User: The target is a DUF1905 domain-containing protein from the Terrabacteria group.

Target sequence: MATQFTAEVESTGKTTTGIRVPEPALDDLGAGRRPRVAATIDGGYVLRTTVGVHDGAPFLSVSGAVREQAGLAAGDMVEVSMQLDTTPVTIDVPEDLVAALAGQPEARAFFDGLTASQRRTFVDSVTGAKQPETRARRVERAVAALCAGQKRP

Starting minibinder: SKIEKLEELAEEIFDELGFEEEYGDVDQAYEDYQEEIQELRKKYSGDELEKLHLEAFEDFESDIEAILKEKKDEKEVEKKMEKIRKAYRKIMQ

Co-folded model of the target and the binder:
């Protein structure tokens, strides 16, 4: 179920912005006060976030990165089409980490049982390495940590 | 209850940090926390639910600390984390 509203991109701090969610729009979703939503802005950019609270009112956080990608600025009026976001979180596990985990079935099983945030931390540790030697070492360290039942690299 | 107060603390953390562009992972950490406590409520009640909820909140707190360490110097991270830990200790009294 989608709801639509027009809103201003508001400054929420020195470098931060947000979009106030009208109470009727939130009520239309029927999922409480803090649902996770997919908000399509001006029929283009899709912002996926949890409805928060700013100055006592429901708000969507709009980061500087989102503003750059969507071509937005504080003061802009936007058309928002918003619906509940039930999309499963997917984490792209790099091939070298997949291969290393395939050789260690217990580490693979433990990794698969982690939360999305925990899995992303392991993935980011590997993909954040720029040198091949560093990356190989981080893959080895990640697998060793998972074998030891550690939820973080 | 302790459960309700911990949920309120998690909301406050999200509201304070979720608007910062460098903390984009806060939204996912909060979603992970919400999903875990929702699943726990399906399976557990009473003292067992309370114990497991505390563990879920501690995982969330740990995720927040890791996220902050990626973007802030150690002094700023410690300041923010001490504020959270003080609120947690007050709830656990």
């Amino acid at each position: 179920m989608a709801t639509q509203f027009t809103a201003e991109v508001e400054s929420t701090g020195k470098t931060t912005t947000g979009i106030r969610v009208p109470e009727p729009a939130l009520d239309d979703l029927g999922a409480g006060r803090r649902p996770r939503v997919a908000a399509t802005i001006d029929g283009g950019y899709v912002l996926r976030t949890t409805v928060g609270v700013h100055d006592g009112a429901p708000f969507l956080s709009v980061s500087g990165a989102v503003r750059e990608q969507a071509g937005l600025a504080a003061g802009d009026m936007v058309e928002v089409s918003m619906q509940l976001d039930t999309t499963p979180v997917t984490i792209d596990v790099p091939e070298d980490l997949v291969a290393a985990l395939a050789g260690q079935p217990e580490a693979r099983a433990f990794f698969d049982g982690l939360t999305a945030s925990q899995r992303r931390t392991f993935v980011d540790s590997v993909t954040g390495a720029k040198q091949p030697e560093t990356r190989a070492r981080r893959v080895e360290r990640a697998v060793a940590a998972l074998c030891a039942g550690q939820k973080r690299p | 209850s302790k459960i309700e107060k911990l949920e309120e603390l998690a909301e406050e953390i999200f509201d304070e940090l979720g608007f910062e562009e460098e903390y984009g992972d806060v939204d996912q950490a909060y979603e992970d926390y919400q999903e875990e406590i929702q699943e726990l409520r399906k399976k557990y009640s009473g003292d067992e639910l309370e114990k497991l909820h505390l563990e879920a909140f501690e995982d969330f707190e740990s995720d927040i600390e890791a996220i902050l360490k990626e973007k802030k110097d150690e002094k700023e991270v410690e300041k923010k984390m001490e504020k959270i830990r003080k609120a947690y200790r007050k709830i656990m009294q």

Model: All the structures and binding changes discussed here come from computer prediction, not from measurement.

User: What do F14P and D63L do to the starting template?

Model: This variant is predicted to bind much worse, and no reliable complex emerges. In the template, Phe14 in helix 1 rests against the target's Thr50 and Gly52, while Asp63 in helix 3 forms a salt bridge with the target's Arg152. Proline removes the aromatic ring and may distort the helix, and leucine removes the charge. Either could contribute.

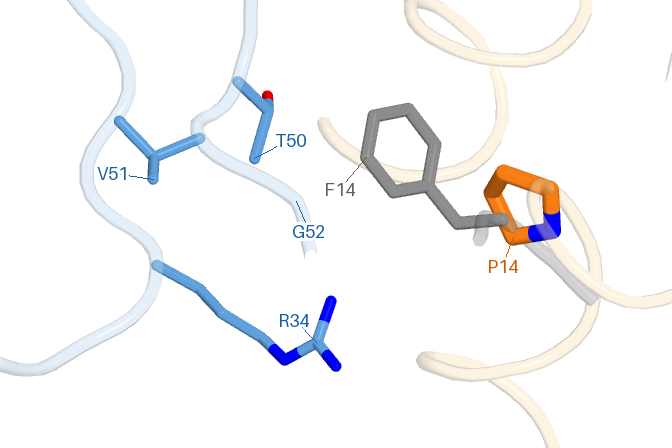
F14P on the earlier pose near target Thr50 and Gly52, with the old side chain gray, the new one orange and target residues blue. Each close-up shows one of several predicted models, with close polar atoms joined by dashes; only those that persist from model to model count as bonds in the text.

User: And D63P alone?

Model: Predicted binding is about the same, so the template stays. Pro63 still touches the target's Arg152, without the salt bridge. That charge pair seems dispensable, which casts suspicion on Pro14 in the previous variant, though Leu63 is untested alone.

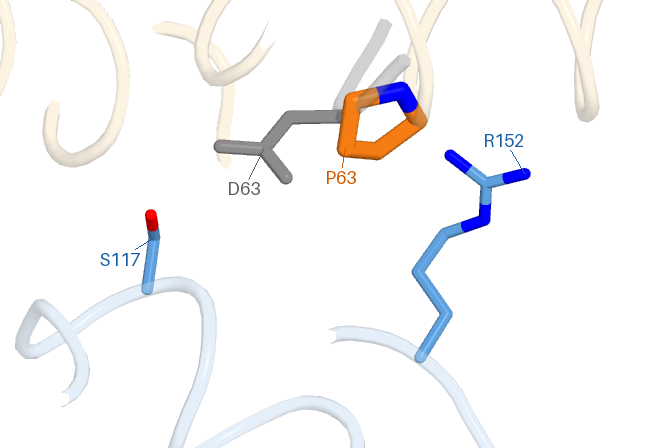
D63P beside target Ser117 and Arg152.

User: What about E11K with D15L?

Model: The pair is predicted to bind worse, with no dependable placement on the target. Both helix 1 acids form salt bridges with the target's Arg34, and Asp15 also hydrogen-bonds to the backbone of target Val53. Lysine would bring a like charge to the arginine, and leucine's side chain can make neither polar interaction.

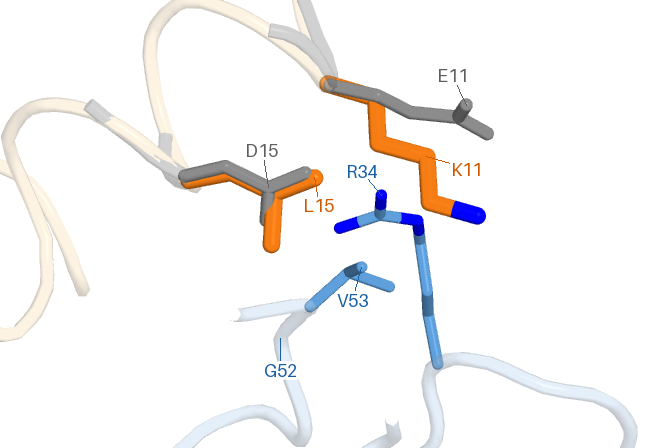
E11K and D15L on the earlier pose, near target Arg34, Gly52 and Val53.

User: How do F14W and D32N fare?

Model: They are predicted to bind far worse, and the binder's position becomes uncertain. Tryptophan may be too bulky where Phe14 meets the target's Thr50 and Gly52. But Asp32 in helix 2 hydrogen-bonds to the target's Thr115 and Ser117 backbone, so its replacement could also matter.

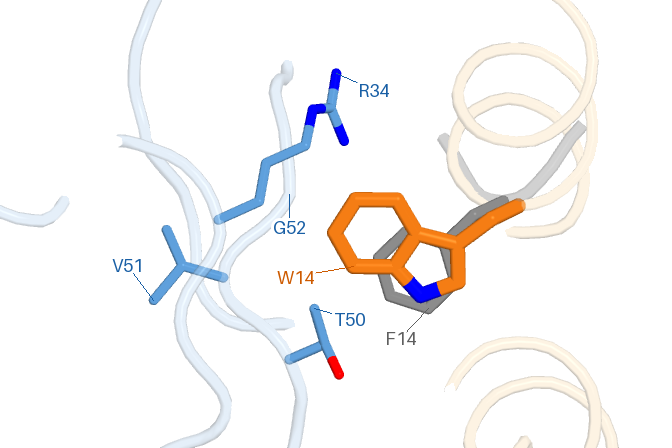
F14W on the earlier pose, near target Thr50, Val51 and Gly52.

User: What happens with G18L and Q28E?

Model: This variant is predicted to bind better and becomes the template. Leu18 in helix 1 keeps glycine's backbone hydrogen bond to the target's Ser61 and adds packing against it; leucine also favors a helix more than glycine does. In helix 2, Gln28 lay against target Val89 and Ala116, whereas Glu28 meets Ser117 and forms a salt bridge with Arg120. The binder's Phe19 also gains contact with target Thr12, Gly52 and Val53. The swaps' separate contributions are unknown.

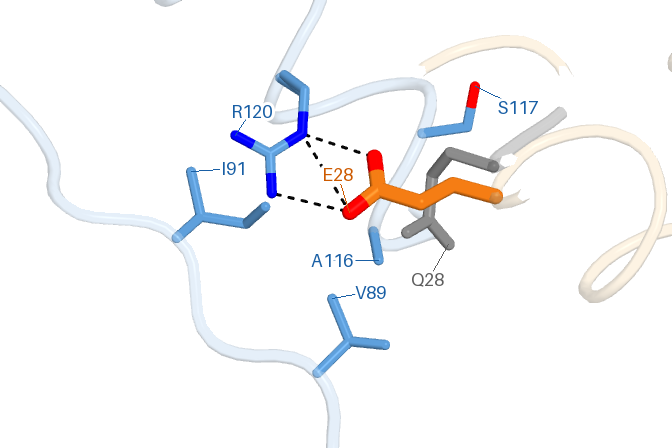
Q28E among target Val89, Ala116, Ser117 and Arg120.

User: What if L18P follows?

Model: It is predicted to bind much worse, leaving no credible complex. Leu18 meets the target's Ser61 through both backbone and side chain. Proline lacks an amide hydrogen and strains helices, so it probably disturbs a backbone arrangement that glycine and leucine both allow.

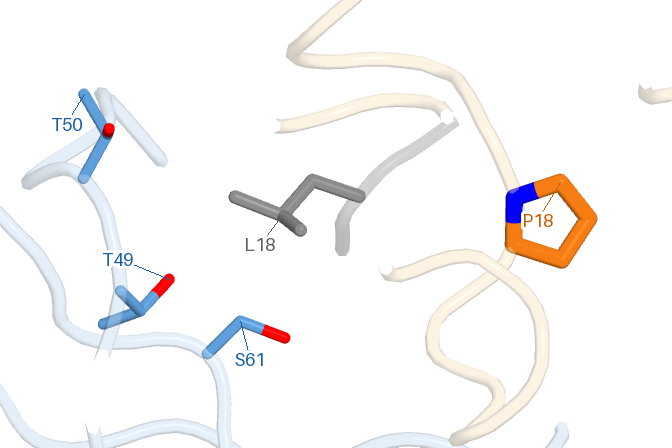
L18P on the earlier pose, near target Thr49, Thr50 and Ser61.

User: And E22R, in the loop after helix 1?

Model: That is also predicted to bind far worse. Glu22 sits against the target's Thr15, Thr16 and Ser63, hydrogen-bonding to Thr15 and the Gly64 backbone. Arg22 makes no lasting contact, and the binder's Phe19 loses its hold on target Thr12 and Leu60. The site appears to want a hydrogen-bond acceptor, a role arginine's side chain cannot fill.

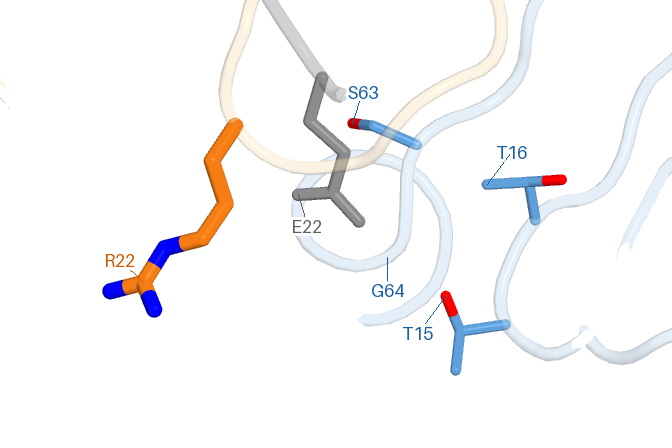
E22R near target Thr15, Thr16, Ser63 and Gly64.

User: What about L18T with D59Y?

Model: Together they are predicted to bind much worse, and the docking is unreliable. Threonine branches close to the backbone and suits helices less well than leucine, which may unsettle the contact with target Ser61. In helix 3, tyrosine would forfeit Asp59's salt bridges to the target's Lys151 and Arg152.

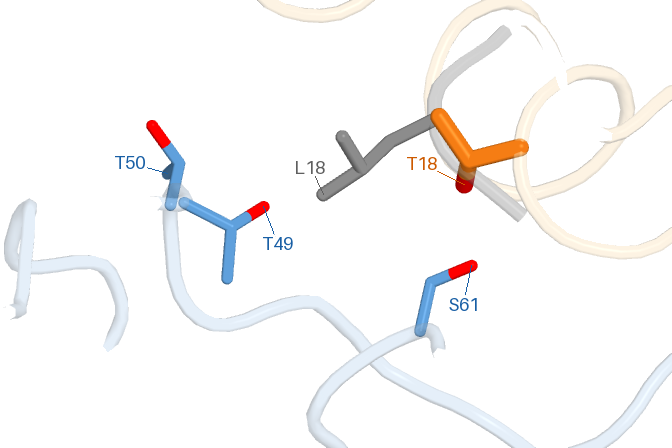
L18T near target Thr49, Thr50 and Ser61.

User: How do D15I and E28W turn out?

Model: The variant is predicted to bind far worse, with no trustworthy structure. Isoleucine cannot reproduce Asp15's salt bridge to target Arg34 or its hydrogen bond to the Val53 backbone. Tryptophan replaces Glu28's pairing with target Arg120 with a bulky ring. The loss cannot be assigned to one swap.

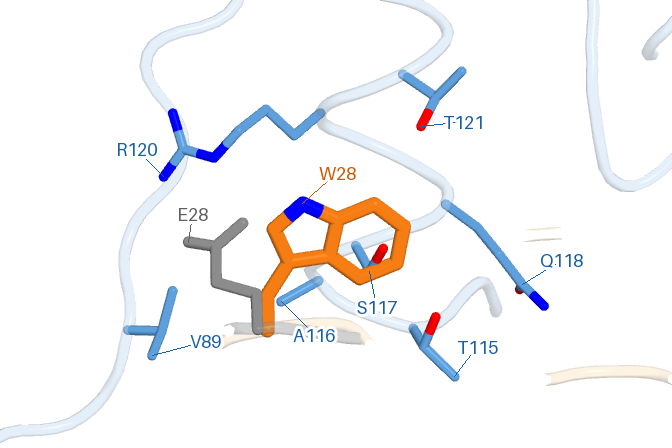
E28W on the earlier pose, near target Val89, Ala116, Ser117 and Arg120.

User: What does E36D do?

Model: It is predicted to bind better and joins the template. Glu36 in helix 2 had no persistent contact. Asp36 lies against the target's Thr115 and hydrogen-bonds to Ser117 and the Ala116 backbone. The charge is unchanged, so the gain probably comes from reach: the shorter side chain can present its carboxylate to the start of a target helix, where backbone amides are often free.

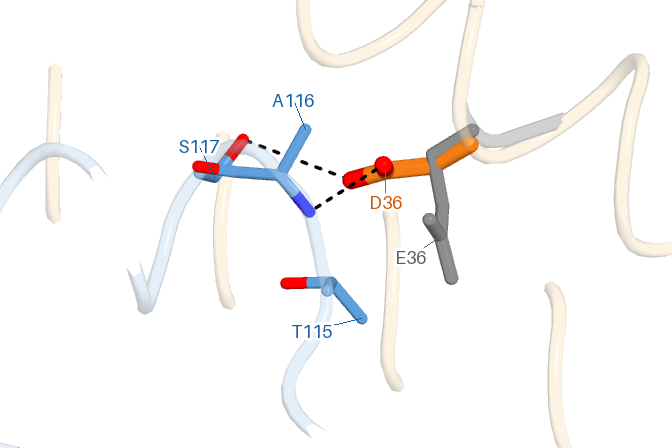
E36D by target Thr115, Ala116 and Ser117, with the old binder laid onto the new pose.

User: And F19L with S62D?

Model: These are predicted to bind much worse, and no convincing complex forms. Phe19 in helix 1 nestles among the target's Thr12, Gly52, Val53, His54, Phe59, Leu60 and Ser61, while Ser62 in helix 3 only grazes target Arg152. Losing the broad aromatic ring is the likelier cause, though it is not isolated.

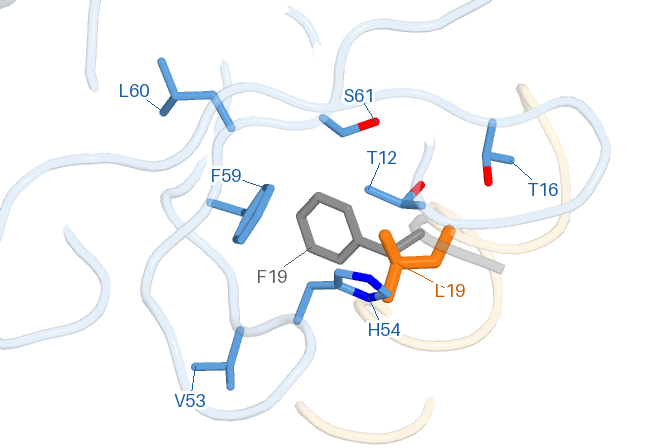
F19L on the earlier pose, among target Thr12, Val53, His54, Phe59 and Ser61.

User: What about K51E and D59S in helix 3?

Model: Predicted binding is essentially unchanged, and neither swap is kept. Position 51 stays clear of the target with either charge. In this template Asp59 hydrogen-bonds to target Gln118, while Ser59 merely brushes Ser117 and Gln118. Asp59's partners shift between designs, which suggests a peripheral role.

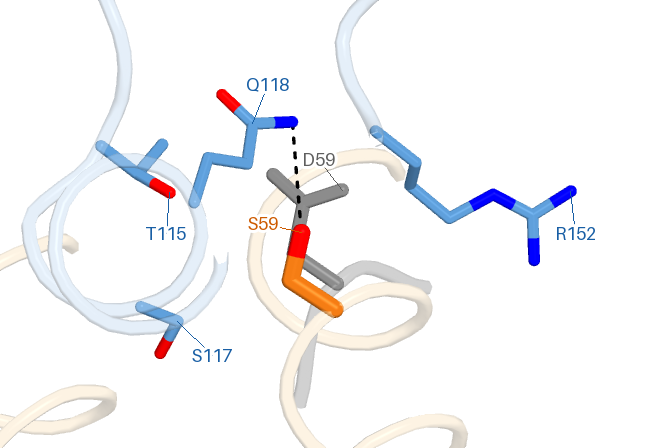
D59S near target Ser117, Gln118 and Arg152.

User: What happens with G24E and E28Q?

Model: The pair is predicted to bind better, giving a new template. Gly24 in helix 2 had no regular partner, but Glu24 reaches the target's Ser63 and hydrogen-bonds to it. Position 28 returns to glutamine, still touching target Arg120 but without the salt bridge, and the binder's Asp36 gains a bond to the target's Ser117 backbone. The new Ser63 contact is a plausible cause, and the Arg120 bridge seems optional.

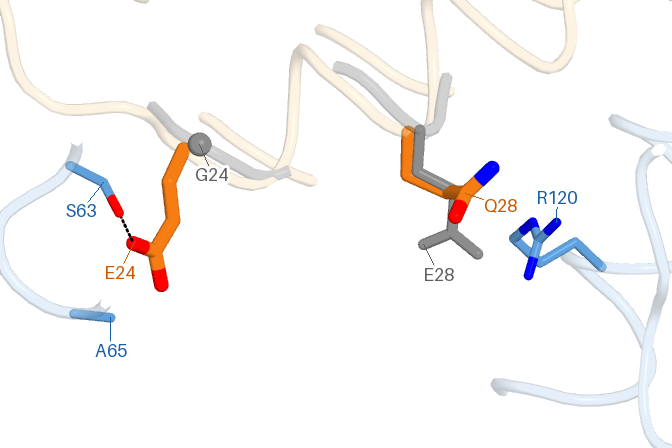
G24E and E28Q with target Ser63, Ala65 and Arg120.

User: How about E31I and D36I?

Model: They are predicted to bind worse. In helix 2, Ile31 still touches the target's Arg36 but loses glutamate's salt bridge to it and the contact with Val89. Ile36 only skims target Thr115, giving up the bonds to the Ala116 and Ser117 backbone. Both sites plausibly prefer an acid, although the swaps are tested only together.

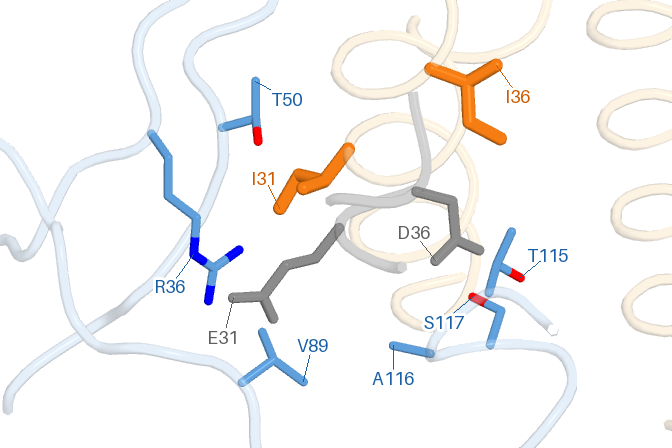
E31I and D36I near target Arg36, Val89, Thr115, Ala116 and Ser117.

User: And F19E with E58K?

Model: This variant is predicted to bind far worse. Glu19 hydrogen-bonds to the target's His54 and still touches Thr12, but the packing against Gly52, Val53, Phe59, Leu60 and Ser61 is gone from this position. Position 58 in helix 3 makes no sustained contact either way, so the likely cause is a charge replacing the ring in a largely nonpolar pocket.

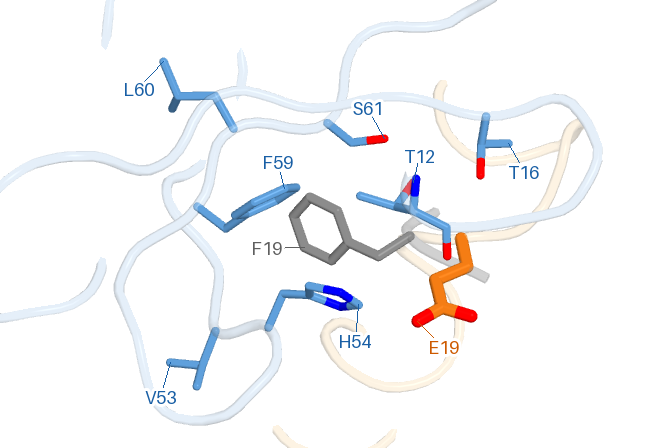
F19E among target Thr12, Val53, His54, Phe59 and Ser61.

User: What do D32V and E35Q do?

Model: They are predicted to bind better, and both enter the template. In helix 2, Val32 gives up aspartate's salt bridge with target Arg120, keeps contact with Ala116 and Ser117, and adds Val89. Gln35 touches target Val89 as glutamate did, but also hydrogen-bonds to its backbone, probably because an amide can donate where a carboxylate cannot. This patch seems to suit uncharged side chains, though neither swap earns the credit alone.

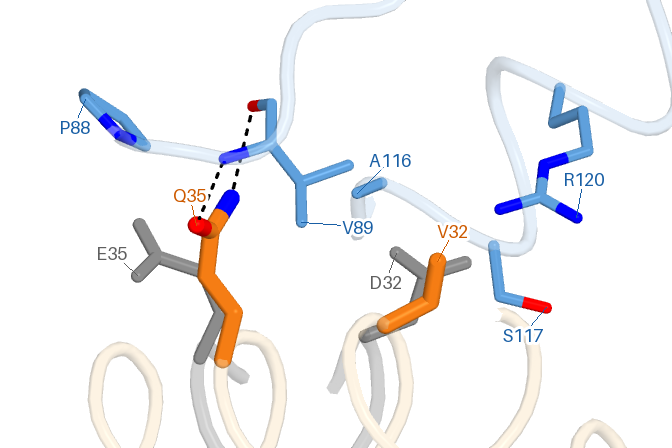
D32V and E35Q near target Val89, Ala116, Ser117 and Arg120.

User: What about E21M and Q28W?

Model: The variant is predicted to bind much worse. Position 21 in helix 1 hardly reaches target Thr16 with either residue. Trp28 lies against the target's Val89, Ile91 and Arg120, where glutamine only grazed Arg120, so the local contacts do not explain the drop. However, the binder's Phe14 and Phe19 both lose target Gly52, and Phe19 loses its backbone bond to Thr12. The bulky ring may shift the binder off these anchors.

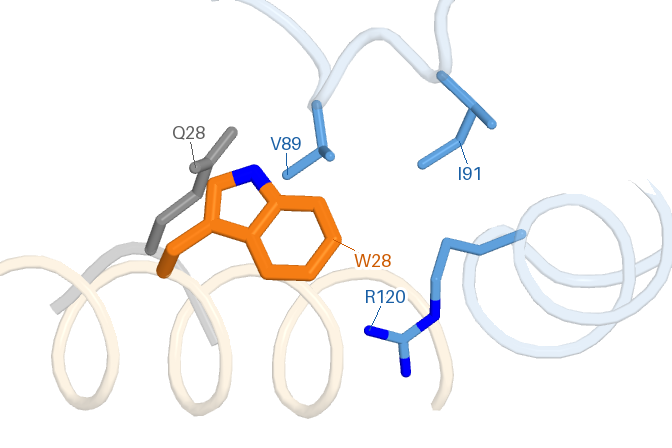
Q28W near target Val89, Ile91 and Arg120.

User: And D15E with F19V?

Model: This pair is predicted to bind far worse. Glu15 preserves the salt bridge to target Arg34 and the bond to the Val53 backbone. Val19, however, makes only glancing contact with the pocket that phenylalanine filled, and the binder's Phe14 loses target Gly52. Valine is probably too small, consistent with the other replacements of Phe19.

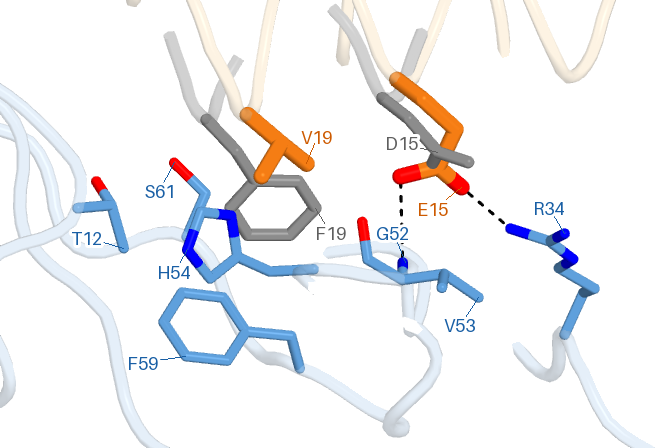
D15E and F19V near target Arg34, Val53, His54 and Phe59.

User: Which design comes out best, and what does this target want?

Model: The best is the template carrying G18L, G24E, D32V, E35Q and E36D, with position 28 back at glutamine. It is predicted to bind far better than the start, and its modelled interface is confident.

Final sequence: SKIEKLEELAEEIFDELLFEEEYEDVDQAYEVYQQDIQELRKKYSGDELEKLHLEAFEDFESDIEAILKEKKDEKEVEKKMEKIRKAYRKIMQ

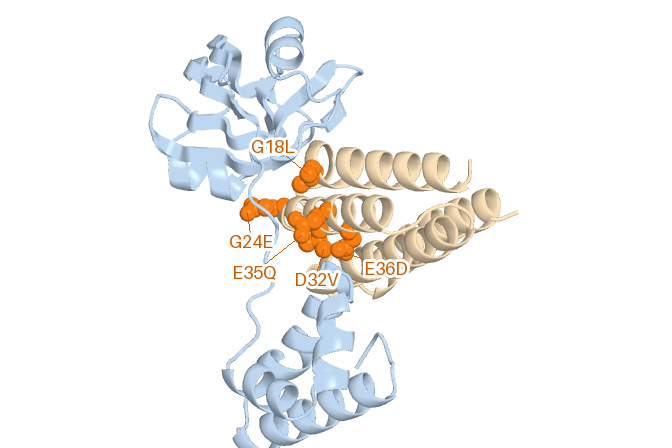
The final complex, with the target pale blue, the binder pale orange and side chains that differ from the start as orange spheres.

In helix 1, the predictions favor Phe19 filling the pocket around the target's Val53, His54 and Phe59, Phe14 against target Thr50 and Gly52, and Leu18 against target Ser61. They also favor acids at binder positions 11 and 15, facing target Arg34. Next come hydrogen-bond acceptors: Glu22 for the target's Gly64 backbone and Glu24 for its Ser63.

In helix 2, the favored design keeps Asp27 and Glu31 paired with the target's Arg36 and Tyr30 against its Thr50, though positions 27 and 30 are never varied. Uncharged Val32 and Gln35 meet target Val89, and the short acid Asp36 bonds to the target backbone at Ala116 and Ser117. Helix 3's contacts appear less important.

The predictions argue most directly against proline at binder position 18 and arginine at 22. From paired swaps, they also discourage smaller or charged residues at 19, proline or tryptophan at 14, tryptophan at 28, and hydrophobic replacements for the acids at 15, 31 and 36.